Side-chain requirements of a minibinder for a Bacillaceae sterol carrier protein

A methionine, flexible and nonpolar, lay beside a phenylalanine on the largely helical binding site of the target, a sterol carrier protein from Bacillaceae. A 79-residue minibinder was varied against this site, each mutant being built from and compared with the best design so far, called the template. All structures and binding outcomes were predicted by computation, not measured.

Target sequence: MSIHEKLTRLVEAMNSNPTHLSSLNAFYGFEIKDQEENYSVKFEQNRVELLEELIENTDCTLRLKGKHLEELIDGTLNATSAFMMGKIKVDGDLTLALKLQNILKEYRQ

Starting binder sequence: SSVYDLANLSDEEMKEVIREDPEGYIIAAMRYIQKLRNEEDKDEEGKAKREAELKKALMRFLAMEEEYLKEEAKKQKQQ

A model of the two together, with the target as the first chain:
Amino acid sequence: MSIHEKLTRLVEAMNSNPTHLSSLNAFYGFEIKDQEENYSVKFEQNRVELLEELIENTDCTLRLKGKHLEELIDGTLNATSAFMMGKIKVDGDLTLALKLQNILKEYRQ
Amino acid sequence: SSVYDLANLSDEEMKEVIREDPEGYIIAAMRYIQKLRNEEDKDEEGKAKREAELKKALMRFLAMEEEYLKEEAKKQKQQ
């Protein structure tokens, strides 16, 4: 399953049951370092929007390889550990990176 | 934001921080690591010192988190 398909399913799950979003209002960026793919995920008004680009006004941007993003989504990689190991670079608000990890736990299959 | 200066704490003091405020511990550790990674080096001696401190901090912070998570797992198992 591609990263795009995984993100699409994740965002669909969040919008179908937004109870675990914790009223988050934040714009995340994902720069996929080894592929020509970038994404933005906007949490706003208890809704989630996926964009196939890196927007300029992100609150938190994760820079990582595609395989590490897949592992974060699938739950086989812990975001804090990945940051410490250098697998993920974070620009912006580190607290938002932790909030994302907690939200992902609620929507994993 | 975290107010803890983890690098200047003893191991026992650090264990107390993570037990009392695990989220604050994680944020403080990440900020310190990010600070070290983003510093510009003036010369090779400065670079070597920064890289050594980065390795030391990473090993220390990850070991403390691992021990804490093992303790939390034992508590839930005993309940």

The starting binder used its second and third helices. From helix 2, Ile26 and Ile27 met the target's Leu98, Met30 and Arg31 its Leu94, and Met30 and Ile33 its Phe83, while Gln34 and Arg37 hydrogen-bonded to its backbone. The target's methionine, Met84, lay against binder Ile33 and against Leu58 and Leu62 of helix 3.

The mutation R37I replaced the helix 2 arginine that hydrogen-bonded to the backbone of target Phe83 and Met84. The mutant ranked lower and was set aside. Ile37 made no lasting contact, and new contacts from binder Ile26, Phe61 and Glu65 did not compensate. A short hydrocarbon side chain cannot donate hydrogen bonds to backbone carbonyls, which probably explained the loss.

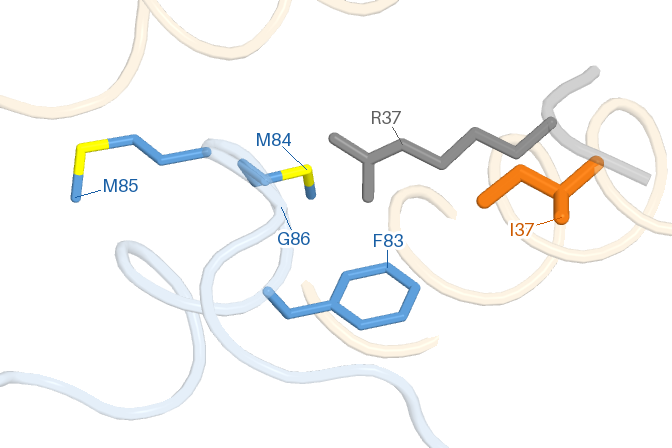
R37I near target Phe83, Met84, Met85 and Gly86, with the old side chain gray, the new one orange and target residues blue. In every panel, a dashed line is a polar contact in that particular model; the discussion ignores those that don't recur across predictions.

R31K/E65Y changed an arginine resting on target Leu94 and a helix 3 glutamate that grazed target Thr80. The predicted effect was positive, and this mutant became the template. Lys31 stayed on Leu94, while Tyr65 lay against target Asn78 and Thr80 and hydrogen-bonded to Asn78. Binder Ile26, Phe61 and Leu62 also gained contacts. Tyrosine's ring and hydroxyl plausibly suited this polar patch, although neither mutation was tested alone.

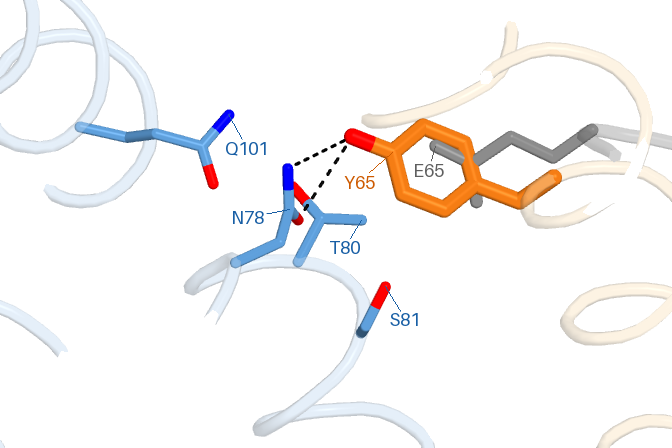
E65Y beside target Asn78, Thr80, Ser81 and Gln101.

V3N/S10T/I27L/L58A altered two loop residues outside the interface, along with Ile27, which touched target Leu94, Thr95 and Leu98, and Leu58, which touched target Met84. It ranked higher, and all four mutations were carried forward. Leu27 kept only Leu94, and Ala58 still reached Met84. Binder Ile33, Arg37 and Leu62 gained contact with target Met84, Lys89 and Met85, respectively, while Phe61 left Met84 and Tyr65 left Asn78. The helices may have settled differently, but no single mutation could be credited.

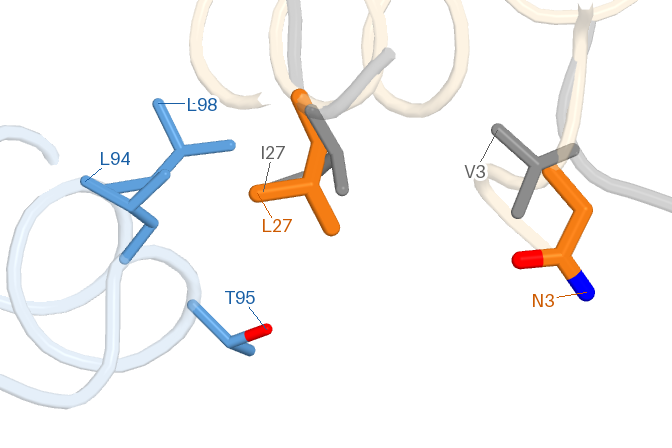
I27L and V3N, shown with target Leu94, Thr95 and Leu98.

E20K reversed the charge of a helix 1 residue that had no stable contact with the target. It was predicted to be harmless, but offered no gain and was not kept. Lys20 also stayed clear of the target, suggesting that charge mattered little here.

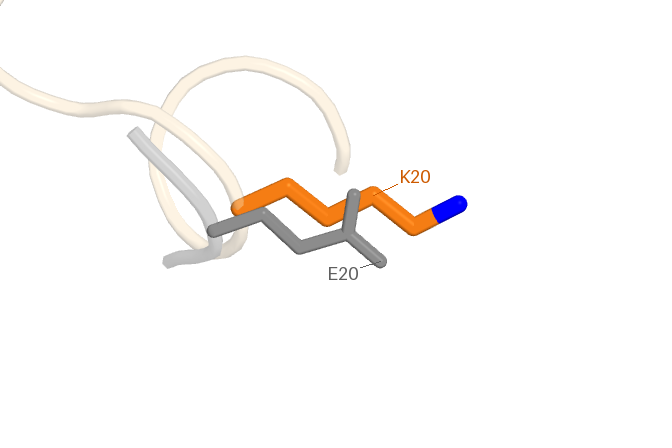
E20K, with no target residue close enough to draw.

In F61M, methionine replaced a helix 3 phenylalanine that no longer touched the target consistently. The ranking was about the same, and the template stood. Met61 brushed target Met84, while binder Ala58 lost contact with it. This marginal position seemed to accept either nonpolar side chain.

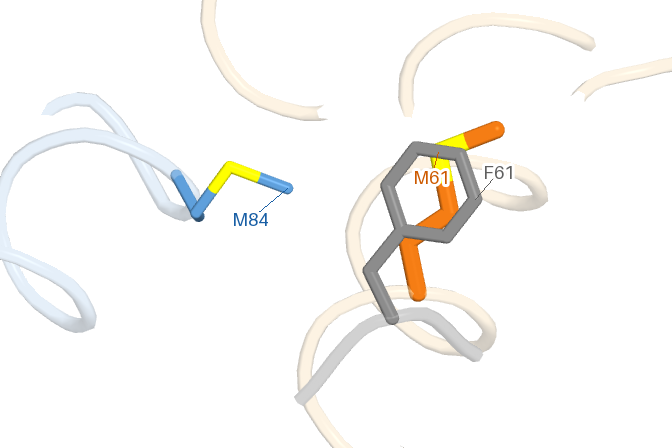
F61M next to target Met84.

I33L/Q34R/R37N/L62I changed four interface residues. Ile33 had touched target Phe83 and Met84, Gln34 and Arg37 had bonded to the target backbone, and Leu62 had covered target Ser81, Met84 and Met85. The predicted loss was large, and the mutant was discarded. It could not be placed reliably on the target. Altering both backbone-binding residues was a plausible cause, though the four effects could not be separated.

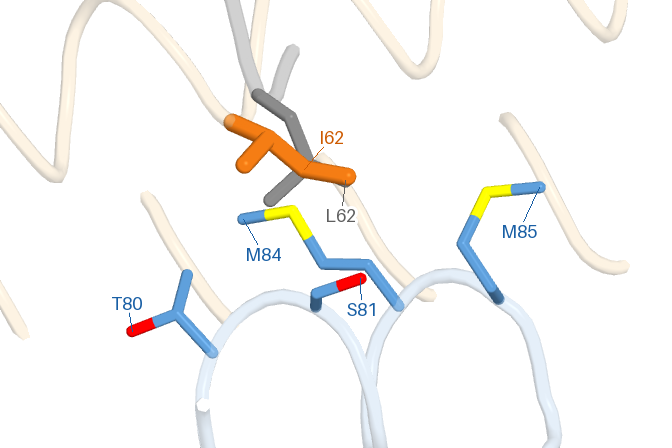
L62I with target Thr80, Ser81, Met84 and Met85.

I26L/L27Y/A29L/L62Y replaced binder Ile26, which lay on target Thr80 and Leu98, Leu27 on Leu94, Ala29 on Met84, and Leu62 on Ser81, Met84 and Met85. The mutant ranked far below the template, and no dependable binding arrangement emerged. Three of the mutations added considerable bulk at existing contacts, so crowding may have kept the surfaces apart.

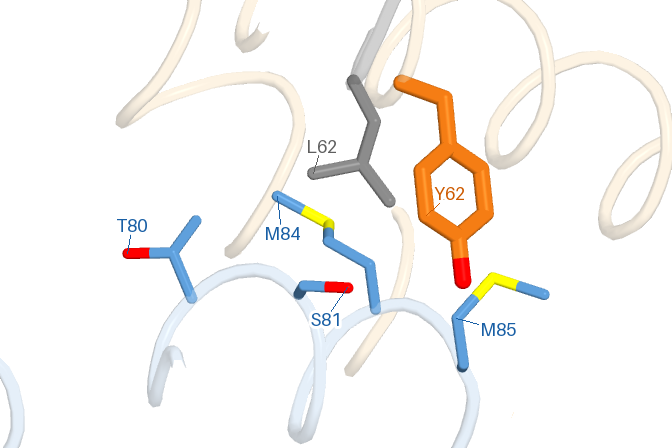
L62Y, with the mutant laid onto the earlier design's pose, near target Thr80, Ser81, Met84 and Met85.

K31N shortened the helix 2 lysine that leaned on target Leu94. Its predicted effect was neutral, and lysine was retained. Asn31 scarcely reached Leu94, which suggested that this contact contributed little, perhaps because binder Leu27, Met30 and Gln34 already covered the same leucine.

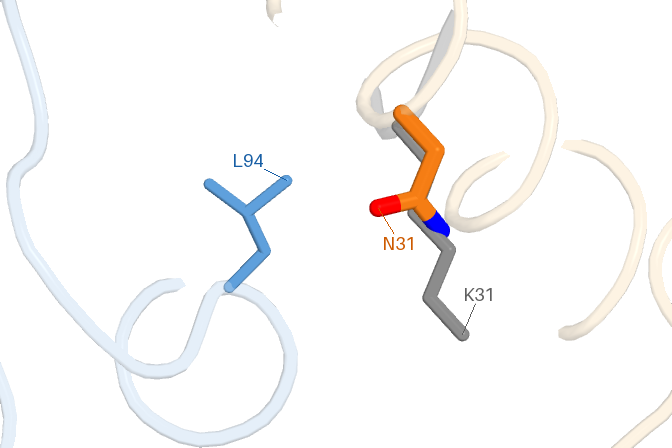
K31N beside target Leu94.

Of the residues changed in I18L/L27I/E39R/R50K, only Leu27 had a steady partner, the target's Leu94. The combination was expected to reduce affinity and was dropped. Ile27 touched target Leu98 instead, and binder Ile26 lost target Thr80. Isoleucine branches closer to the backbone than leucine and may have fitted less well. That agreed with the earlier mutant containing I27L, although both comparisons included other mutations.

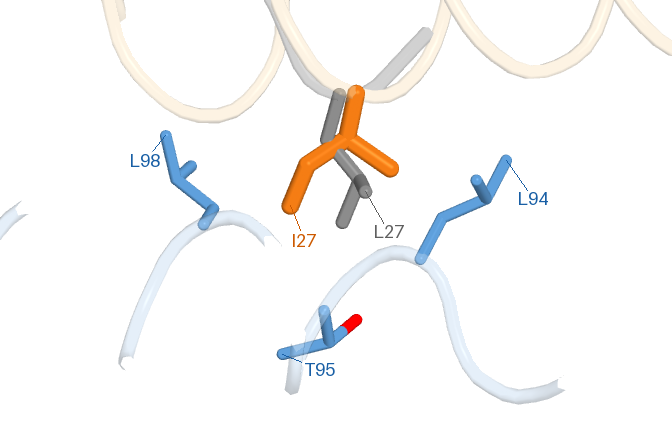
L27I near target Leu94, Thr95 and Leu98.

I33Y put an aromatic ring in place of the isoleucine lying against target Phe83 and Met84. It was predicted to be very harmful and was rejected. Tyr33 touched the same residues, but binder Arg37, one helical turn away, lost its hydrogen bonds to their backbone. The larger side chain probably obstructed the arginine, preserving its own contacts at a neighbor's expense.

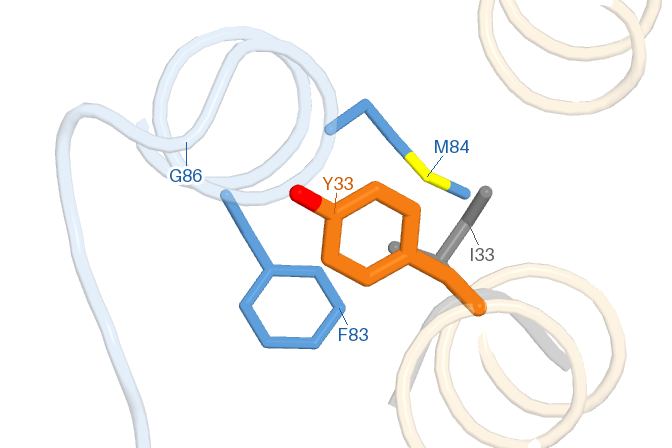
I33Y with target Phe83, Met84 and Gly86.

R37P removed the arginine that bonded to the backbone of target Phe83 and Met84 and now also lay along target Lys89. This mutant ranked far lower. Pro37 had no persistent contact, binder Ile33 lost Met84, and Gln34 lost target Leu94. Proline cannot donate hydrogen bonds and tends to distort helices, so the damage probably spread along helix 2.

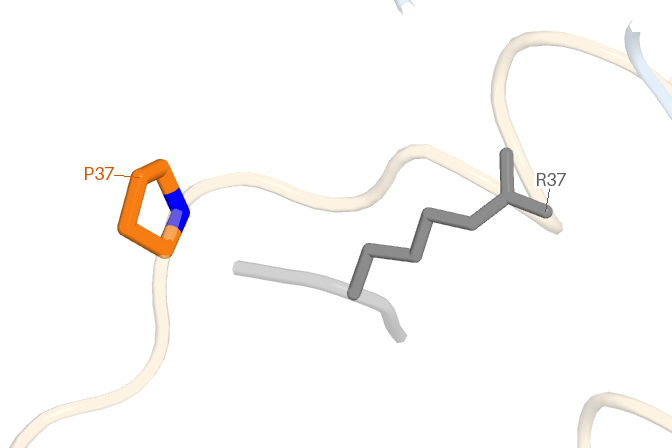
R37P, with the old binder laid onto the new pose and no target residue close enough to draw.

I26P/L27W changed adjacent helix 2 residues, the first touching target Thr80 and Leu98 and the second target Leu94. The predicted effect was strongly negative, and the binder's position became uncertain. Proline could have disrupted the helix, and tryptophan could have been too large for the space leucine had filled. Either might have sufficed.

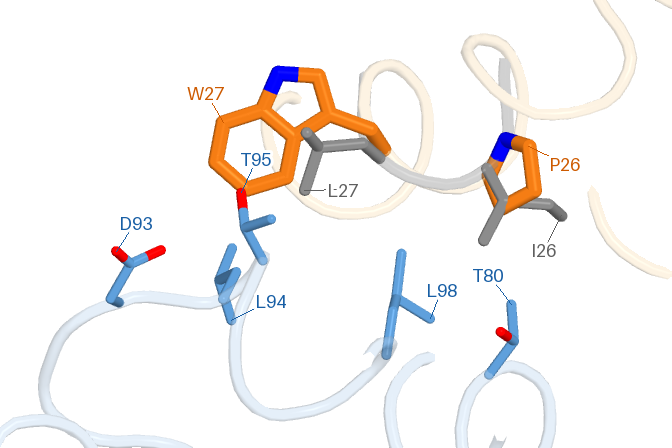
L27W and I26P near target Thr80, Leu94, Thr95 and Leu98.

E23V/I33L replaced a helix 2 glutamate that skimmed target Leu98 and Asn102, and the isoleucine on target Phe83 and Met84. The pair ranked about level with the template and was not adopted. Val23 grazed Leu98, and Leu33 kept only Met84. Binder Tyr65 engaged target Asn78 and Thr80, while Arg37 left Lys89 and Ala58 left Met84. Unlike tyrosine, leucine at position 33 left the backbone bonds of Arg37 intact, possibly because it matched isoleucine in size.

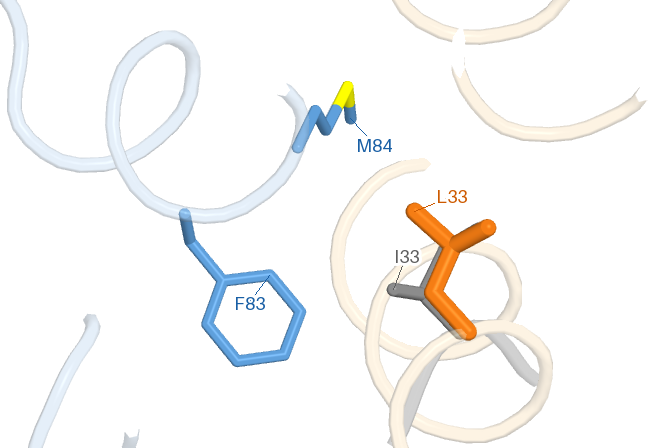
I33L beside target Phe83 and Met84.

I26V/A29S/R37E/L54I altered Ile26 on target Thr80 and Leu98, Ala29 on target Met84, the backbone-binding Arg37, and Leu54, which had no regular partner. The result was a predicted loss. Val26 preserved its contacts, Ser29 only brushed Met84, and Glu37 formed a salt bridge with target Lys89. Glutamate cannot donate hydrogen bonds to carbonyls as arginine does, and the salt bridge may have been a poor substitute, although the other mutations could have contributed.

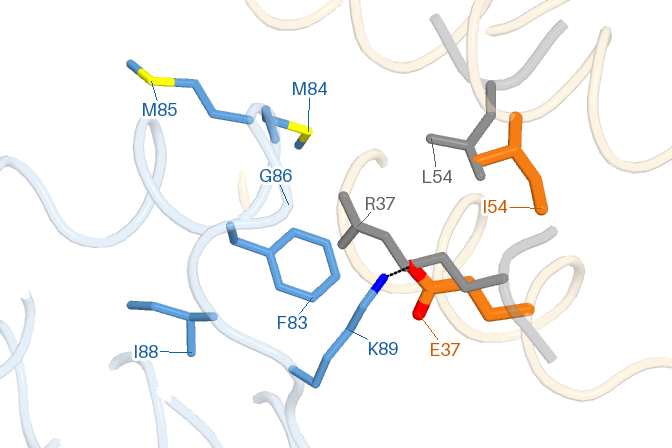
R37E and L54I with target Phe83, Met84, Ile88 and Lys89.

E23Y/R37K exchanged the glutamate near target Leu98 and Asn102 and the arginine bonded to target Phe83 and Met84. It ranked below the template. Tyr23 rested on Leu98, but Lys37 made only glancing contact with target Phe83 and Ile88. Although the two mutations were not separated, positive charge alone appeared insufficient at position 37. Arginine's longer reach and flat, hydrogen-bonding guanidinium group probably mattered.

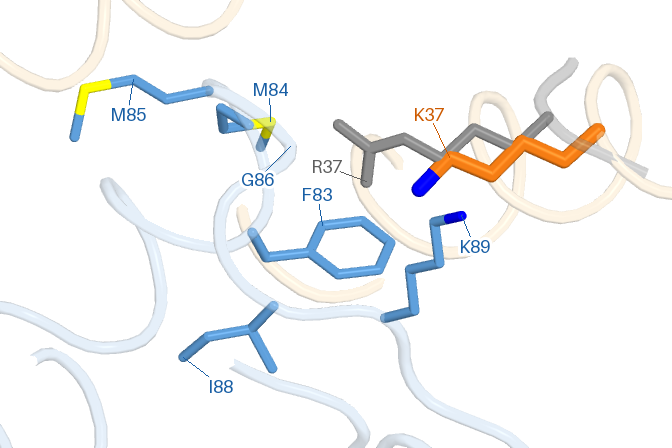
R37K near target Phe83, Met84, Ile88 and Lys89.

I26Y enlarged the binder residue that lay against target Thr80 and Leu98. It was expected to reduce affinity greatly and was not kept. Tyr26 nevertheless touched the same residues, and binder Tyr65 gained contact with Thr80, so the contacts did not explain the result. Strain from accommodating the ring was one possibility.

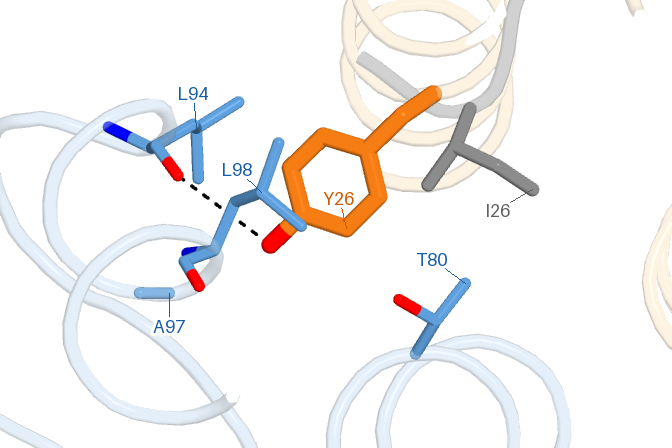
I26Y with target Thr80, Leu94, Ala97 and Leu98.

In E23D/K31R/Q34Y/L54H, the replaced Gln34 had hydrogen-bonded to the backbone of target Val90 and, like Lys31, touched target Leu94. Glu23 had been at the fringe of the interface and Leu54 outside it. The set was predicted to be harmful. Asp23 stayed peripheral, Arg31 kept Leu94, and Tyr34 lay on target Phe83 and Leu94 without the Val90 bond. His54 bonded to the backbone of target Met84, while binder Arg37 switched from Met84 to Ile88. This rearrangement of backbone bonds may have caused the loss.

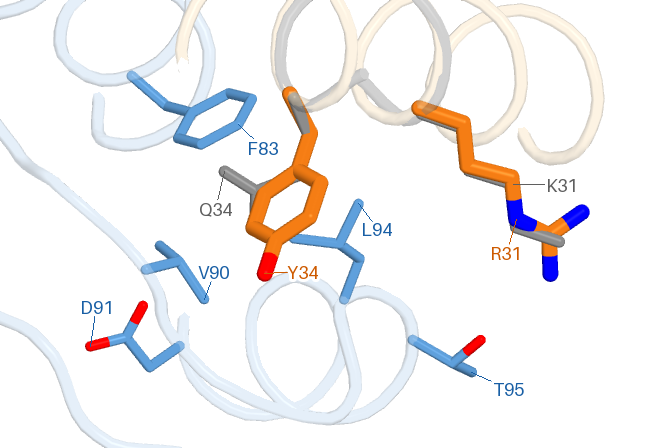
Q34Y and K31R near target Phe83, Val90 and Leu94.

Y25M replaced a helix 2 tyrosine that had no sustained contact with the target. It gave a predicted gain and became the template. Met25 did not engage the target either, but hydrogen bonds formed from binder Glu23 to target Asn102 and from Tyr65 to target Asn78, and Phe61 returned to target Met84. The effect was presumably indirect, with the flexible methionine perhaps letting the binder's helices sit more favorably.

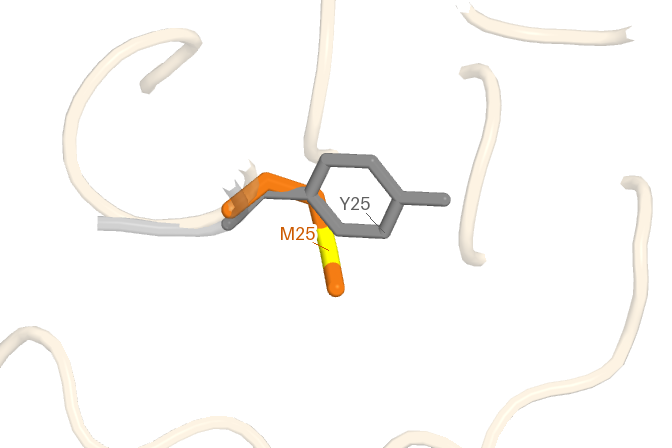
Y25M, with no target residue near enough to be shown.

E23N/L27P/A58D/Y65E changed Glu23 and Tyr65, now bonded to target Asn102 and Asn78, together with Leu27 on target Leu94 and Ala58 at the edge of target Met84. The mutant ranked far lower, and no credible complex was obtained. Proline within helix 2, a charge beside the nonpolar Met84 and removal of the tyrosine ring were all possible causes.

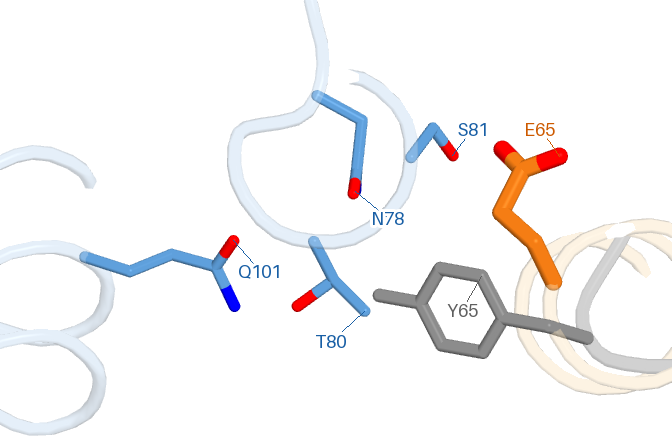
Y65E, with the mutant laid onto the earlier design's pose, near target Asn78, Thr80, Ser81 and Gln101.

The best design overall was the template reached with Y25M, which carried V3N/S10T/Y25M/I27L/R31K/L58A/E65Y. It ranked far higher than the starting binder, and its interface was predicted with confidence.

Final binder sequence: SSNYDLANLTDEEMKEVIREDPEGMILAAMKYIQKLRNEEDKDEEGKAKREAELKKAAMRFLAMYEEYLKEEAKKQKQQ

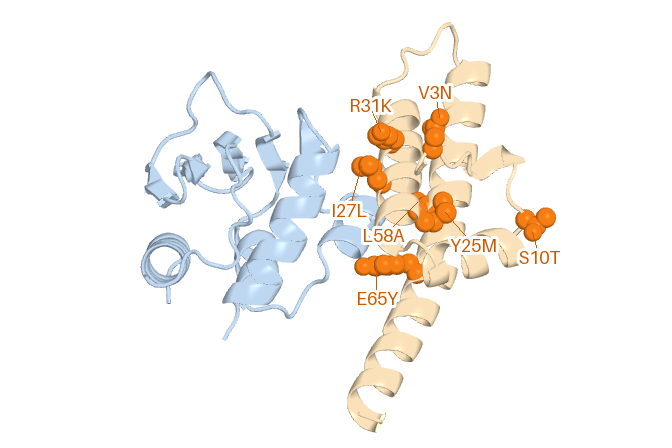
The final complex, with the target pale blue, the binder pale orange and side chains that differ from the start as orange spheres.

The predictions favored a binder whose helix 2 laid medium-sized nonpolar side chains (Ile26, Leu27, Met30 and Ile33) across the target's Phe83, Leu94 and Leu98, although Met30 was never varied. Beside them, they favored hydrogen bonds to the target backbone, from Arg37 to Phe83 and Met84 and from Gln34 to Val90. Every mutant lacking Arg37 ranked lower, whereas the case for Gln34 rested on combined mutations. On helix 3, the preferred design placed nonpolar Phe61 and Leu62 against target Met84, a small alanine at position 58, and Tyr65 by target Asn78 and Thr80. Binder positions 20, 31 and 61 tolerated the replacements tried, and methionine was preferred to tyrosine at position 25, outside the interface. The predictions argued against tyrosine at positions 26 and 33, proline in helix 2, several bulky additions at once, and any exchange of Arg37, even for lysine.